The target is the Oryza cleavage/polyadenylation specificity factor A subunit N-terminal domain-containing protein, and the binder is a 70-residue minibinder. The sequence shown for the target may be just one domain of it.

Target sequence: MGGHDELHPHLFRVVFVSSNATTKRSTAFIYNSATFQRIKVATTEMSSVIDGRQNVLIGQILYWHLISHGIVVFNLDTNELHEILVPADALDDVHEANLSIVVPKKGGTGLIAVSGYILQLWTLHNYTLGASTWDLHKIVMLDLCVV

Starting binder sequence: PIYNIPLFIEPLDEEDEEVSDEELEEIVEEVEEVLEEYLEEEGIDPEDVPFSANVYIGGNLIGNAFIILN

This is the structural model for those sequences.
Amino acid sequence: MGGHDELHPHLFRVVFVSSNATTKRSTAFIYNSATFQRIKVATTEMSSVIDGRQNVLIGQILYWHLISHGIVVFNLDTNELHEILVPADALDDVHEANLSIVVPKKGGTGLIAVSGYILQLWTLHNYTLGASTWDLHKIVMLDLCVV
Amino acid sequence: PIYNIPLFIEPLDEEDEEVSDEELEEIVEEVEEVLEEYLEEEGIDPEDVPFSANVYIGGNLIGNAFIILN
């Protein structure tokens, strides 16, 4: 099935978010494959650059990890681009925490932090322009005792 | 699971590994073209699987492209 326009362009967009260590700036572009139009929709300052390990779409919000333990947040409905910080307690002194953005059972946005034998589940609360907080929802001690 | 691939773009200036703000728009256009070609060549339909690409220029990760169905 070769042929003309294998992709269905009018149903498909590319969201490109850049990060630049020198300028400390991140820029979001939206490309619409149906119209071939590219629009720069946001530019903001960021503390660091995207680290490329995880990206995720939850609802209408895209998330990327930064190297500096920040998170880039892009809202597809408002075209708002900004940074939120991971909870300080998730970092806990050393660069040994493994961070993953997840969807909790009740929905919304969560963060799993694993450091040593401790797993923390955080939930994002009061997410608004410039005012986001993380609530610690659960702590699990990872038991190495295998059955 | 999300497909996430590396996408390597040639530097706009042979010696310049840093991307200026002015160069960024040209690079974004190239990323869009390469990404569309990749999806077509591989037969990947974004409706079937979430897809993203880490975009590298001169070994530097400069951003991520995420495919949104809408």

The chemical problem is a mixed surface. On the target, Phe12, Val14, Phe16, Phe29 and Tyr31 offer greasy and aromatic contacts, while Arg25, Arg38 and Lys40 add positive charge close by. A binder has to cover the first group without leaving the second unanswered. The target also has strand backbone to pair with. The starting design meets this site with two elements: helix 1, rich in acids, and strand 3, whose backbone hydrogen-bonds to the target's from Leu11 to Ser19.

Structures and outcomes alike are computed, not measured: each verdict on binding comes from a score predicted for the interface, and whether any of these designs really binds is unknown. Below, the template is the best design so far, beginning with the starting design. Each mutant is compared with the template of its moment and replaces it only if it is predicted to be better.

## Mutant 1: Leu39Lys and Val55Met

This mutant pairs a swap on helix 1, Leu39Lys, with one on strand 2, Val55Met. Predicted affinity decreases sharply, and the template stays. In the template, Leu39 has no steady contact with the target, while Val55 packs against the target's Phe16. The model doesn't settle on a trustworthy arrangement for the mutant, so its contacts can't explain the drop, and neither swap can be blamed alone.

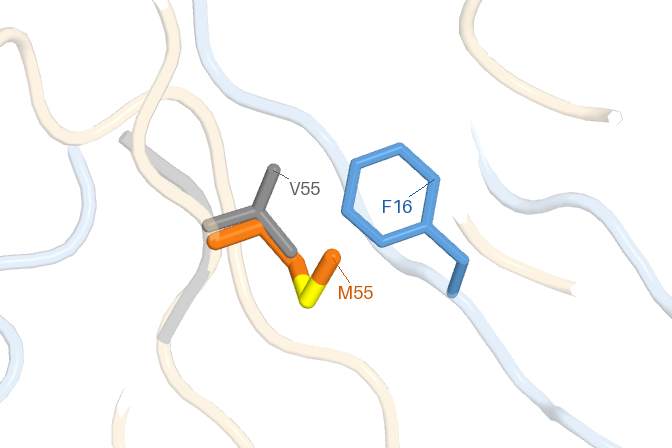
Val55Met in close-up, with the old side chain gray, the new one orange and the target's Phe16 blue. Throughout, dashed lines are the polar contacts of just the one model drawn; the description keeps to bonds found in a majority of the models.

## Mutant 2: Val28Ala

Val28Ala trims a side chain in the middle of helix 1. It is expected to enhance affinity, and the mutant becomes the new template. Val28 touches the target's Phe16, Phe29 and Arg38; Ala28 keeps the two phenylalanines and gives up Arg38. Nearby, the binder's Ala65 now reaches Phe16, although Ile62 loses its contact there. A likely reason is size: the smaller side chain may let the helix sit better over the aromatic pair.

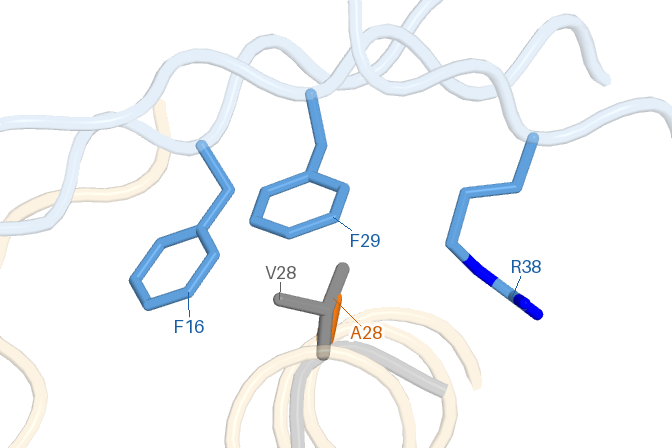
Val28Ala beside the target's Phe16, Phe29 and Arg38.

## Mutant 3: Ile62Val and Ala65Val

Two strand 3 positions change together, Ile62Val and Ala65Val. The mutant ranks worse, so the template is kept. Val62 preserves the backbone hydrogen bond to the target's Ser19. Val65 still packs on Phe16 and adds Val14, yet the binder's Ile68 loses its contact with Leu62. More contact at position 65 doesn't bring a better prediction, and the pairing hides which swap does the harm.

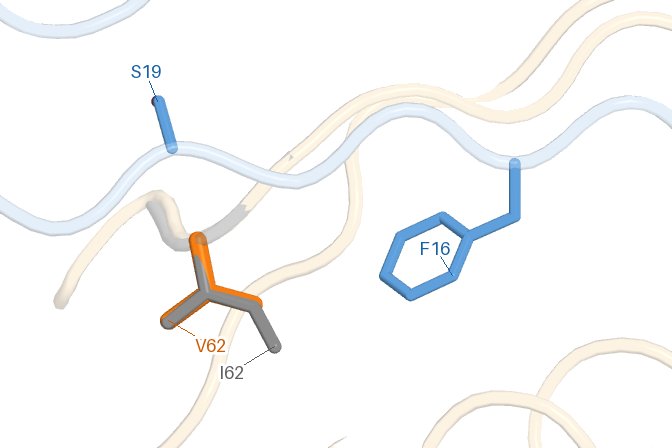
Ile62Val near the target's Phe16 and Ser19.

## Mutant 4: Asn4Gly and Asn70Ala

Asn4Gly on strand 1 joins Asn70Ala at the binder's C-terminal end. The modelled interaction gets weaker, and the template stands. Asn4 only grazes the target's Gly52 and Asn55, and Gly4 loses even that. Ala70 keeps its backbone hydrogen bond to Leu11 and its packing on Leu11 and Phe12, but not the side-chain hydrogen bond to Arg13. That lost polar contact may contribute, though the two swaps can't be separated here.

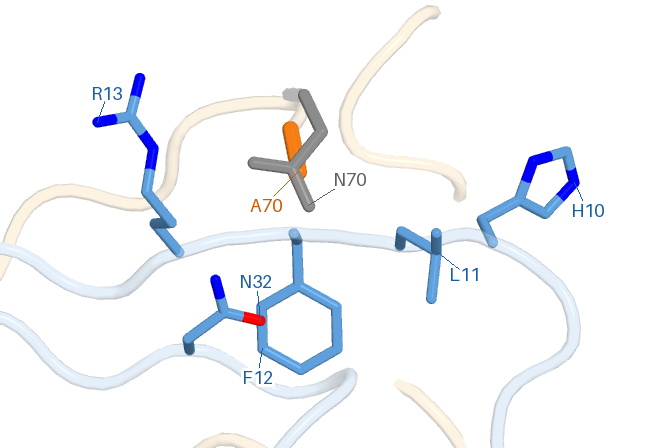
Asn70Ala with the target's His10, Leu11, Phe12, Arg13 and Asn32.

## Mutant 5: Glu32Pro

Glu32Pro replaces an acid on helix 1 with a compact, nonpolar residue. The predicted effect is positive, and this mutant is carried forward. Glu32 packs on the target's Tyr31 and Arg38 and forms a salt bridge with Arg38. Pro32 gives up Arg38 and packs on Val14 and Tyr31 instead, while the backbone of the binder's Glu29 gains a hydrogen bond to Arg38. Perhaps a small nonpolar side chain simply suits Val14 and Tyr31 better than a charged one.

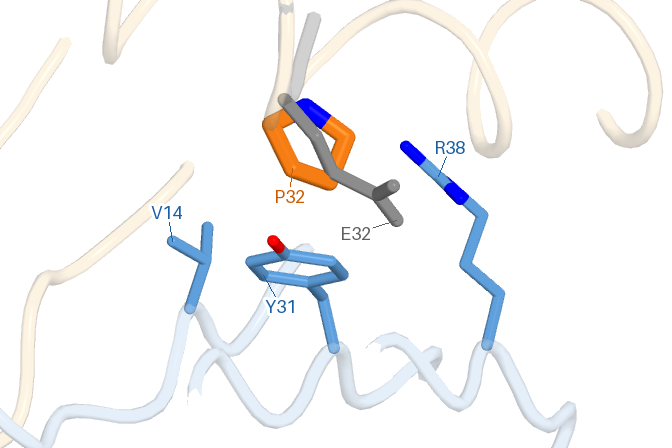
Glu32Pro facing the target's Val14, Tyr31 and Arg38.

## Mutant 6: Glu15Asp

Glu15Asp shortens an acid in the loop before helix 1. Predicted affinity is essentially unchanged, and the template remains. Neither Glu15 nor Asp15 makes a steady contact with the target. The charge is also the same, so a flat result is unsurprising.

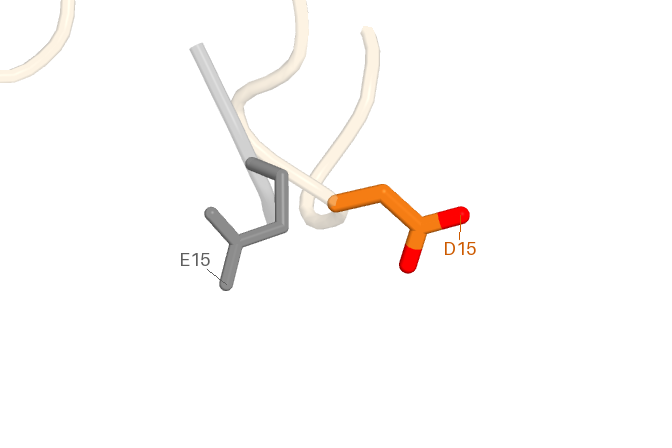
Glu15Asp, with no target residue close enough to be drawn.

## Mutant 7: Val31Ile

On helix 1, Val31Ile adds a little nonpolar bulk. It ranks level with the template, which is retained. Both side chains pack on the target's Phe16. Elsewhere the changes run both ways: the binder's Leu24 gains Phe16 and Phe29 but loses Asn20, and Asp21 loses its hydrogen bond to Asn20. These shifts may offset one another.

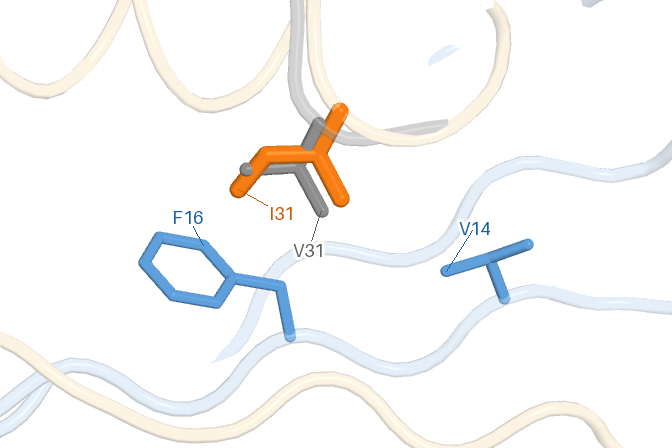
Val31Ile against the target's Val14 and Phe16.

## Mutant 8: Ser52Thr

Ser52Thr puts a slightly larger hydroxyl residue on strand 2. Predicted affinity decreases, and the template doesn't change. The hydrogen bond to the target's Asn55 survives, so the local chemistry looks intact. What disappears is the packing of the binder's Ile62 on Phe16. The added bulk might disturb that neighboring contact, but this is only a guess.

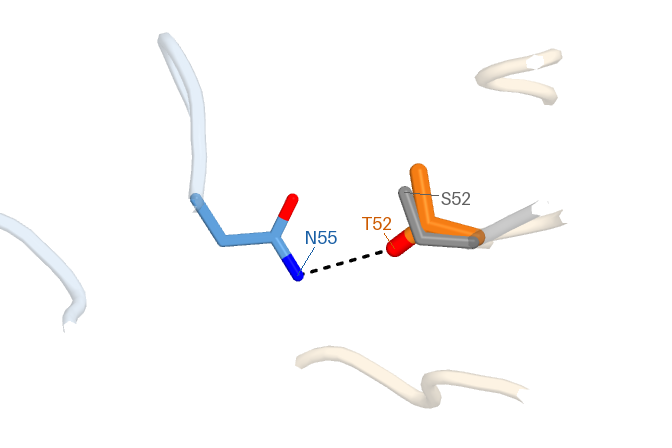
Ser52Thr near the target's Asn55.

## Mutant 9: Asn70Gln

Asn70Gln lengthens the terminal side chain but keeps its amide. The prediction barely moves, and the template stays in place. The backbone hydrogen bond to the target's Leu11 persists. Gln70 loses the side-chain hydrogen bond to Arg13 and adds packing on Phe12, which may compensate. Losing the Arg13 bond therefore isn't always costly in the model, which leaves the cause of mutant 4's drop open.

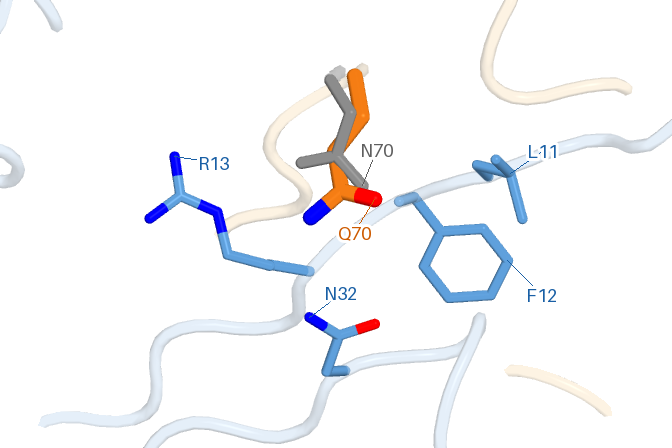
Asn70Gln with the target's Leu11, Phe12, Arg13 and Asn32.

## Mutant 10: Ile2Asn

Ile2Asn turns a greasy residue near the binder's N-terminus into a polar one. No meaningful change in affinity is predicted, and the template is kept. Before and after, residue 2 makes only marginal contact with the target's Asn55. With so little touching the target, polarity here probably matters little to the interface.

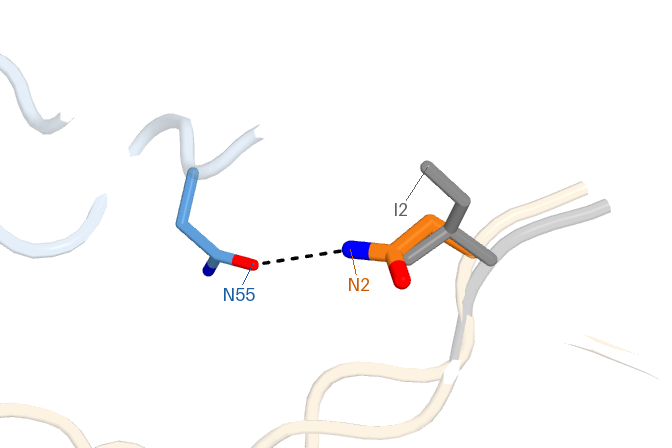
Ile2Asn near the target's Asn55.

## Mutant 11: Glu40Asp

Glu40Asp shortens an acid toward the end of helix 1. The mutant and the template rank about equally, so the template holds. Neither version has a steady contact with the target. As at position 15, the negative charge is preserved and no interface contact is at stake.

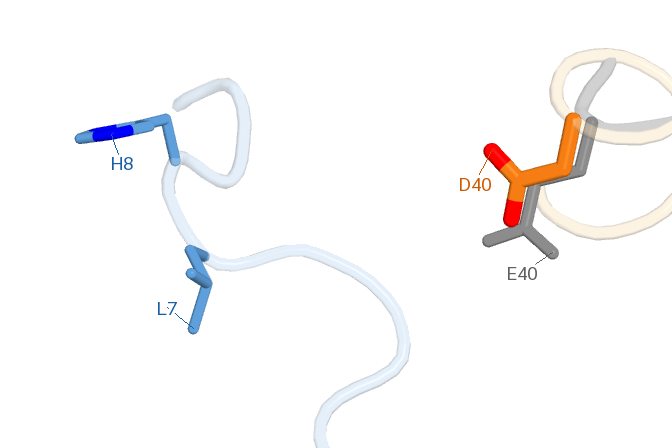
Glu40Asp, drawn with the target's Leu7 and His8.

## Mutant 12: Pro32Ile

Pro32Ile returns to helix 1 with a bulkier nonpolar residue. It is expected to reduce affinity, and the template keeps Pro32. Ile32 still packs on the target's Tyr31 but exchanges Val14 for Arg38. The binder's Glu36 gains a hydrogen bond to Tyr31, while Asp21 loses one to Asn20 and the backbone of Glu29 loses one to Arg38. Being nonpolar isn't enough at this position; compactness seems to count too.

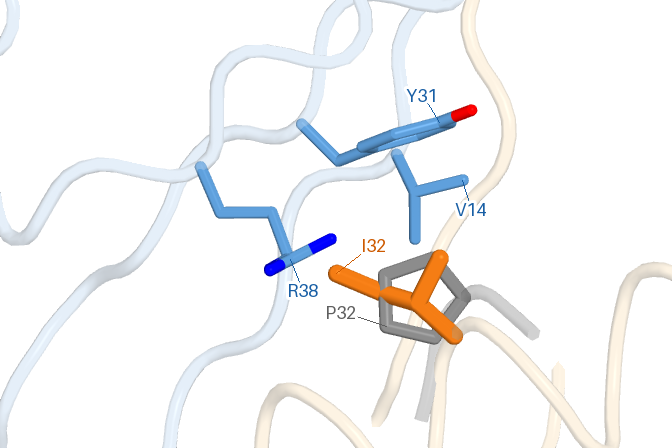
Pro32Ile beside the target's Val14, Tyr31 and Arg38.

## Mutant 13: Ala65Met

Ala65Met places a long side chain on strand 3. Predicted affinity falls by a wide margin, and the template is unchanged. Met65 keeps the contact with the target's Phe16 and gains Val14, whereas the binder's Glu36 loses its packing on Phe12. A long side chain is probably too large for this spot, even though it touches more of the target.

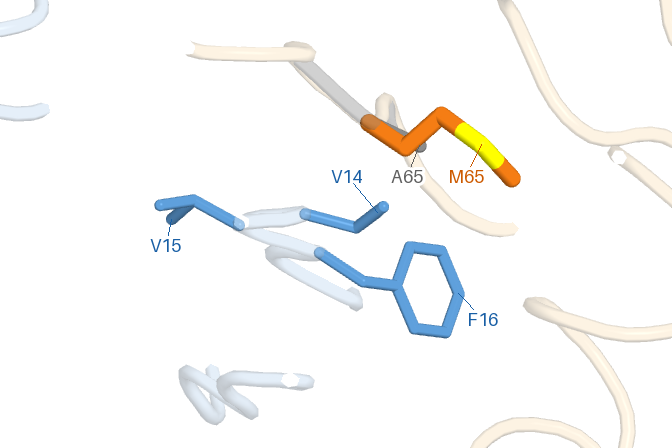
Ala65Met near the target's Val14, Val15 and Phe16.

## Mutant 14: Asp21Glu and Ile57Tyr

Asp21Glu at the start of helix 1 comes with Ile57Tyr on strand 2. The modelled interaction gets stronger, and both swaps enter the new template. Asp21 hydrogen-bonds to the target's Asn20; Glu21 instead forms a salt bridge with Arg25. Residue 57 has no steady target contact in either form. The binder's Leu24 also gains Phe16 and Phe29. Opposite charges meeting at Arg25 may help, but the result belongs to the pair.

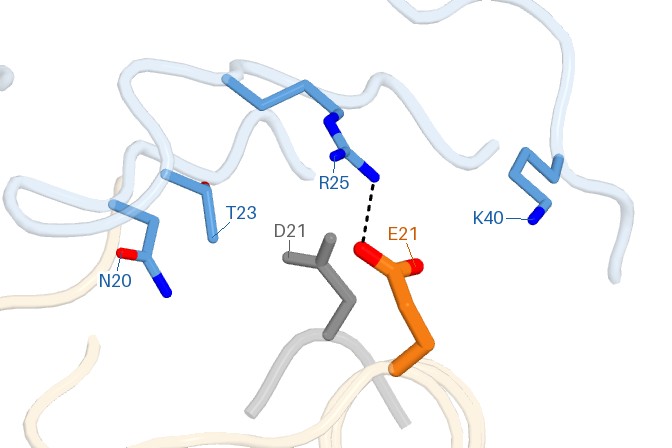
Asp21Glu with the target's Asn20, Thr23, Arg25 and Lys40.

## Mutant 15: Ile62Thr

Ile62Thr makes a strand 3 side chain smaller and more polar. The predicted effect is negative, so the template keeps Ile62. The backbone hydrogen bond to the target's Ser19 remains, but packing on Phe16 is gone. Glu21 also loses its salt bridge with Arg25. Thr62 plausibly offers too little nonpolar surface to the aromatic ring.

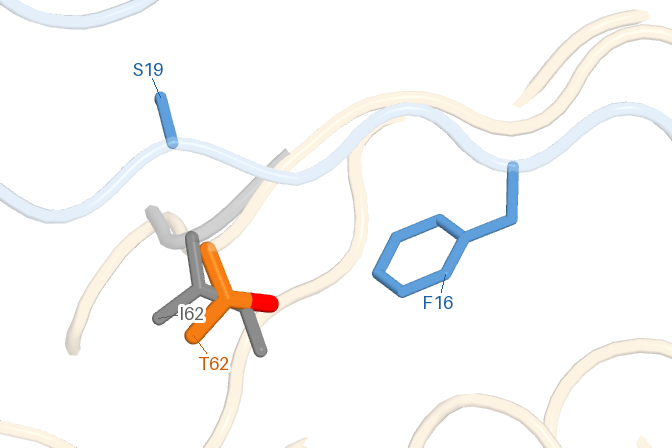
Ile62Thr near the target's Phe16 and Ser19.

## Mutant 16: Asn54Gln

Asn54Gln lengthens an amide side chain on strand 2. This mutant ranks worse, and the template stays. Gln54 still hydrogen-bonds to the backbone of the target's Gly52 and packs there, so its own contacts don't explain the result. The losses lie elsewhere: the salt bridge from Glu21 to Arg25, the packing of Leu61 on Asp51, and the hydrogen bond from the binder's Asn64 to the target's Trp64.

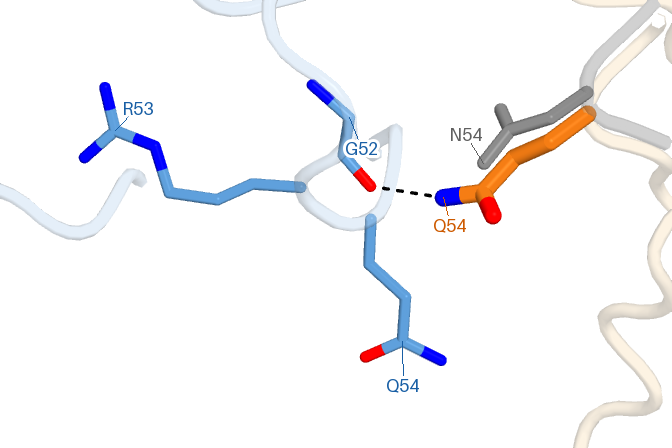
Asn54Gln with the target's Gly52, Arg53 and Gln54.

## Mutant 17: Asn64Phe

Asn64Phe exchanges a polar strand 3 side chain for an aromatic one. The modelled interaction gets weaker, and Asn64 remains in the template. The backbone hydrogen bond to the target's Val17 holds. Phe64 packs on Val17, Ile50 and Trp64, but it can't replace the side-chain hydrogen bond to Trp64. The binder's Glu33 also loses its salt bridge with Arg38. Extra greasy contact apparently doesn't repay the lost polar ones.

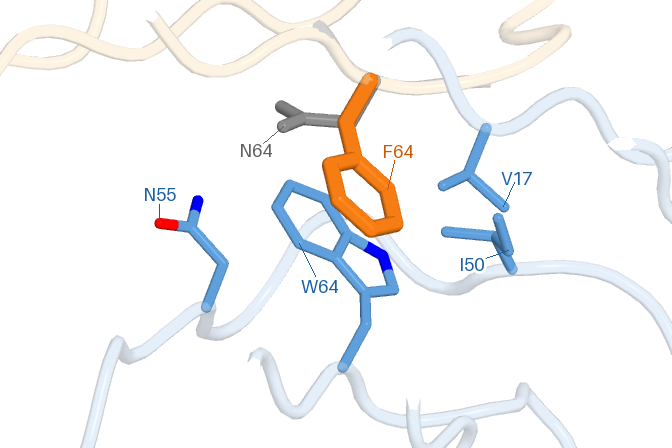
Asn64Phe among the target's Val17, Ile50, Asn55 and Trp64.

## Mutant 18: Ala28Val

Ala28Val restores the original valine on helix 1, now among different neighbors. Predicted affinity drops heavily, and the template keeps Ala28. Val28 regains contact with the target's Arg38 while still touching Phe16 and Phe29. In exchange, the backbone hydrogen bond from Glu29 to Arg38 and the salt bridge from Glu33 to Arg38 vanish. As in mutant 2, the smaller residue is favored, probably because there is little room here.

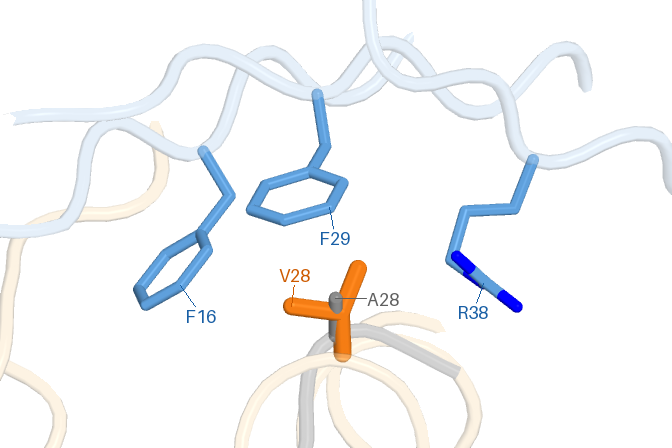
Ala28Val beside the target's Phe16, Phe29 and Arg38.

## The final design

The best design overall is mutant 14, which carries Val28Ala, Glu32Pro, Asp21Glu and Ile57Tyr. It is predicted to bind far better than the starting design.

Final binder sequence: PIYNIPLFIEPLDEEDEEVSEEELEEIAEEVPEVLEEYLEEEGIDPEDVPFSANVYYGGNLIGNAFIILN

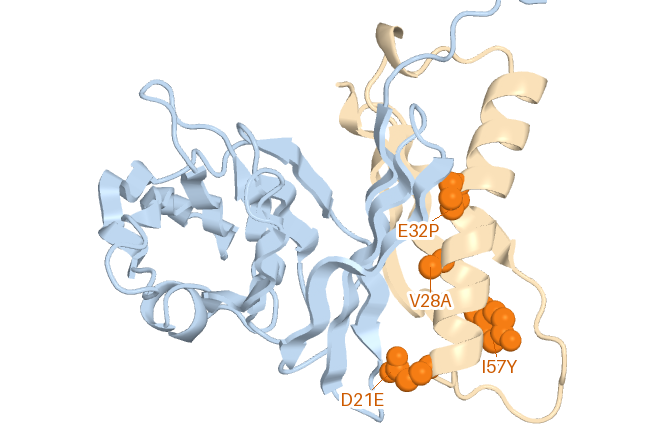
The whole final complex, with the target pale blue, the binder pale orange and the side chains that differ from the start shown as orange spheres.

## What this target wants from a binder

The predictions favor a helix that is small where it crosses the target's aromatic patch and acidic around it. Position 28 wants alanine: valine ranks lower in both comparisons, despite touching Arg38. Position 32 favors compact, nonpolar proline over either glutamate or isoleucine. Around them, Glu21, Glu25 and Glu33 form salt bridges with the target's Arg25, Lys40 and Arg38. That matches the charges well, but the gain with Glu21 arrives alongside Ile57Tyr, and positions 25 and 33 are never varied.

Strand 3 supplies the other half of the interface. The backbones of residues 62, 64, 66, 68 and 70 pair with the target's Ser19, Val17, Val15, Arg13 and Leu11. Side chains still matter: the model favors isoleucine at 62, where it packs on Phe16, and asparagine at 64, where it hydrogen-bonds to Trp64. Position 65 appears to need something small, since methionine is strongly disfavored; valine there was tried only together with a change at 62. On strand 2, Ser52 and Asn54 are preferred to their slightly larger relatives, although their direct contacts don't show why.

What to avoid, then, is bulk at 28 and 65, and trading the polar contact at 64 for greasy surface. A longer list of contacts isn't a reliable guide, because several mutants gain packing and still rank worse. Conservative changes at 15 and 40, away from the interface, look neutral, as does Ile2Asn at its margin.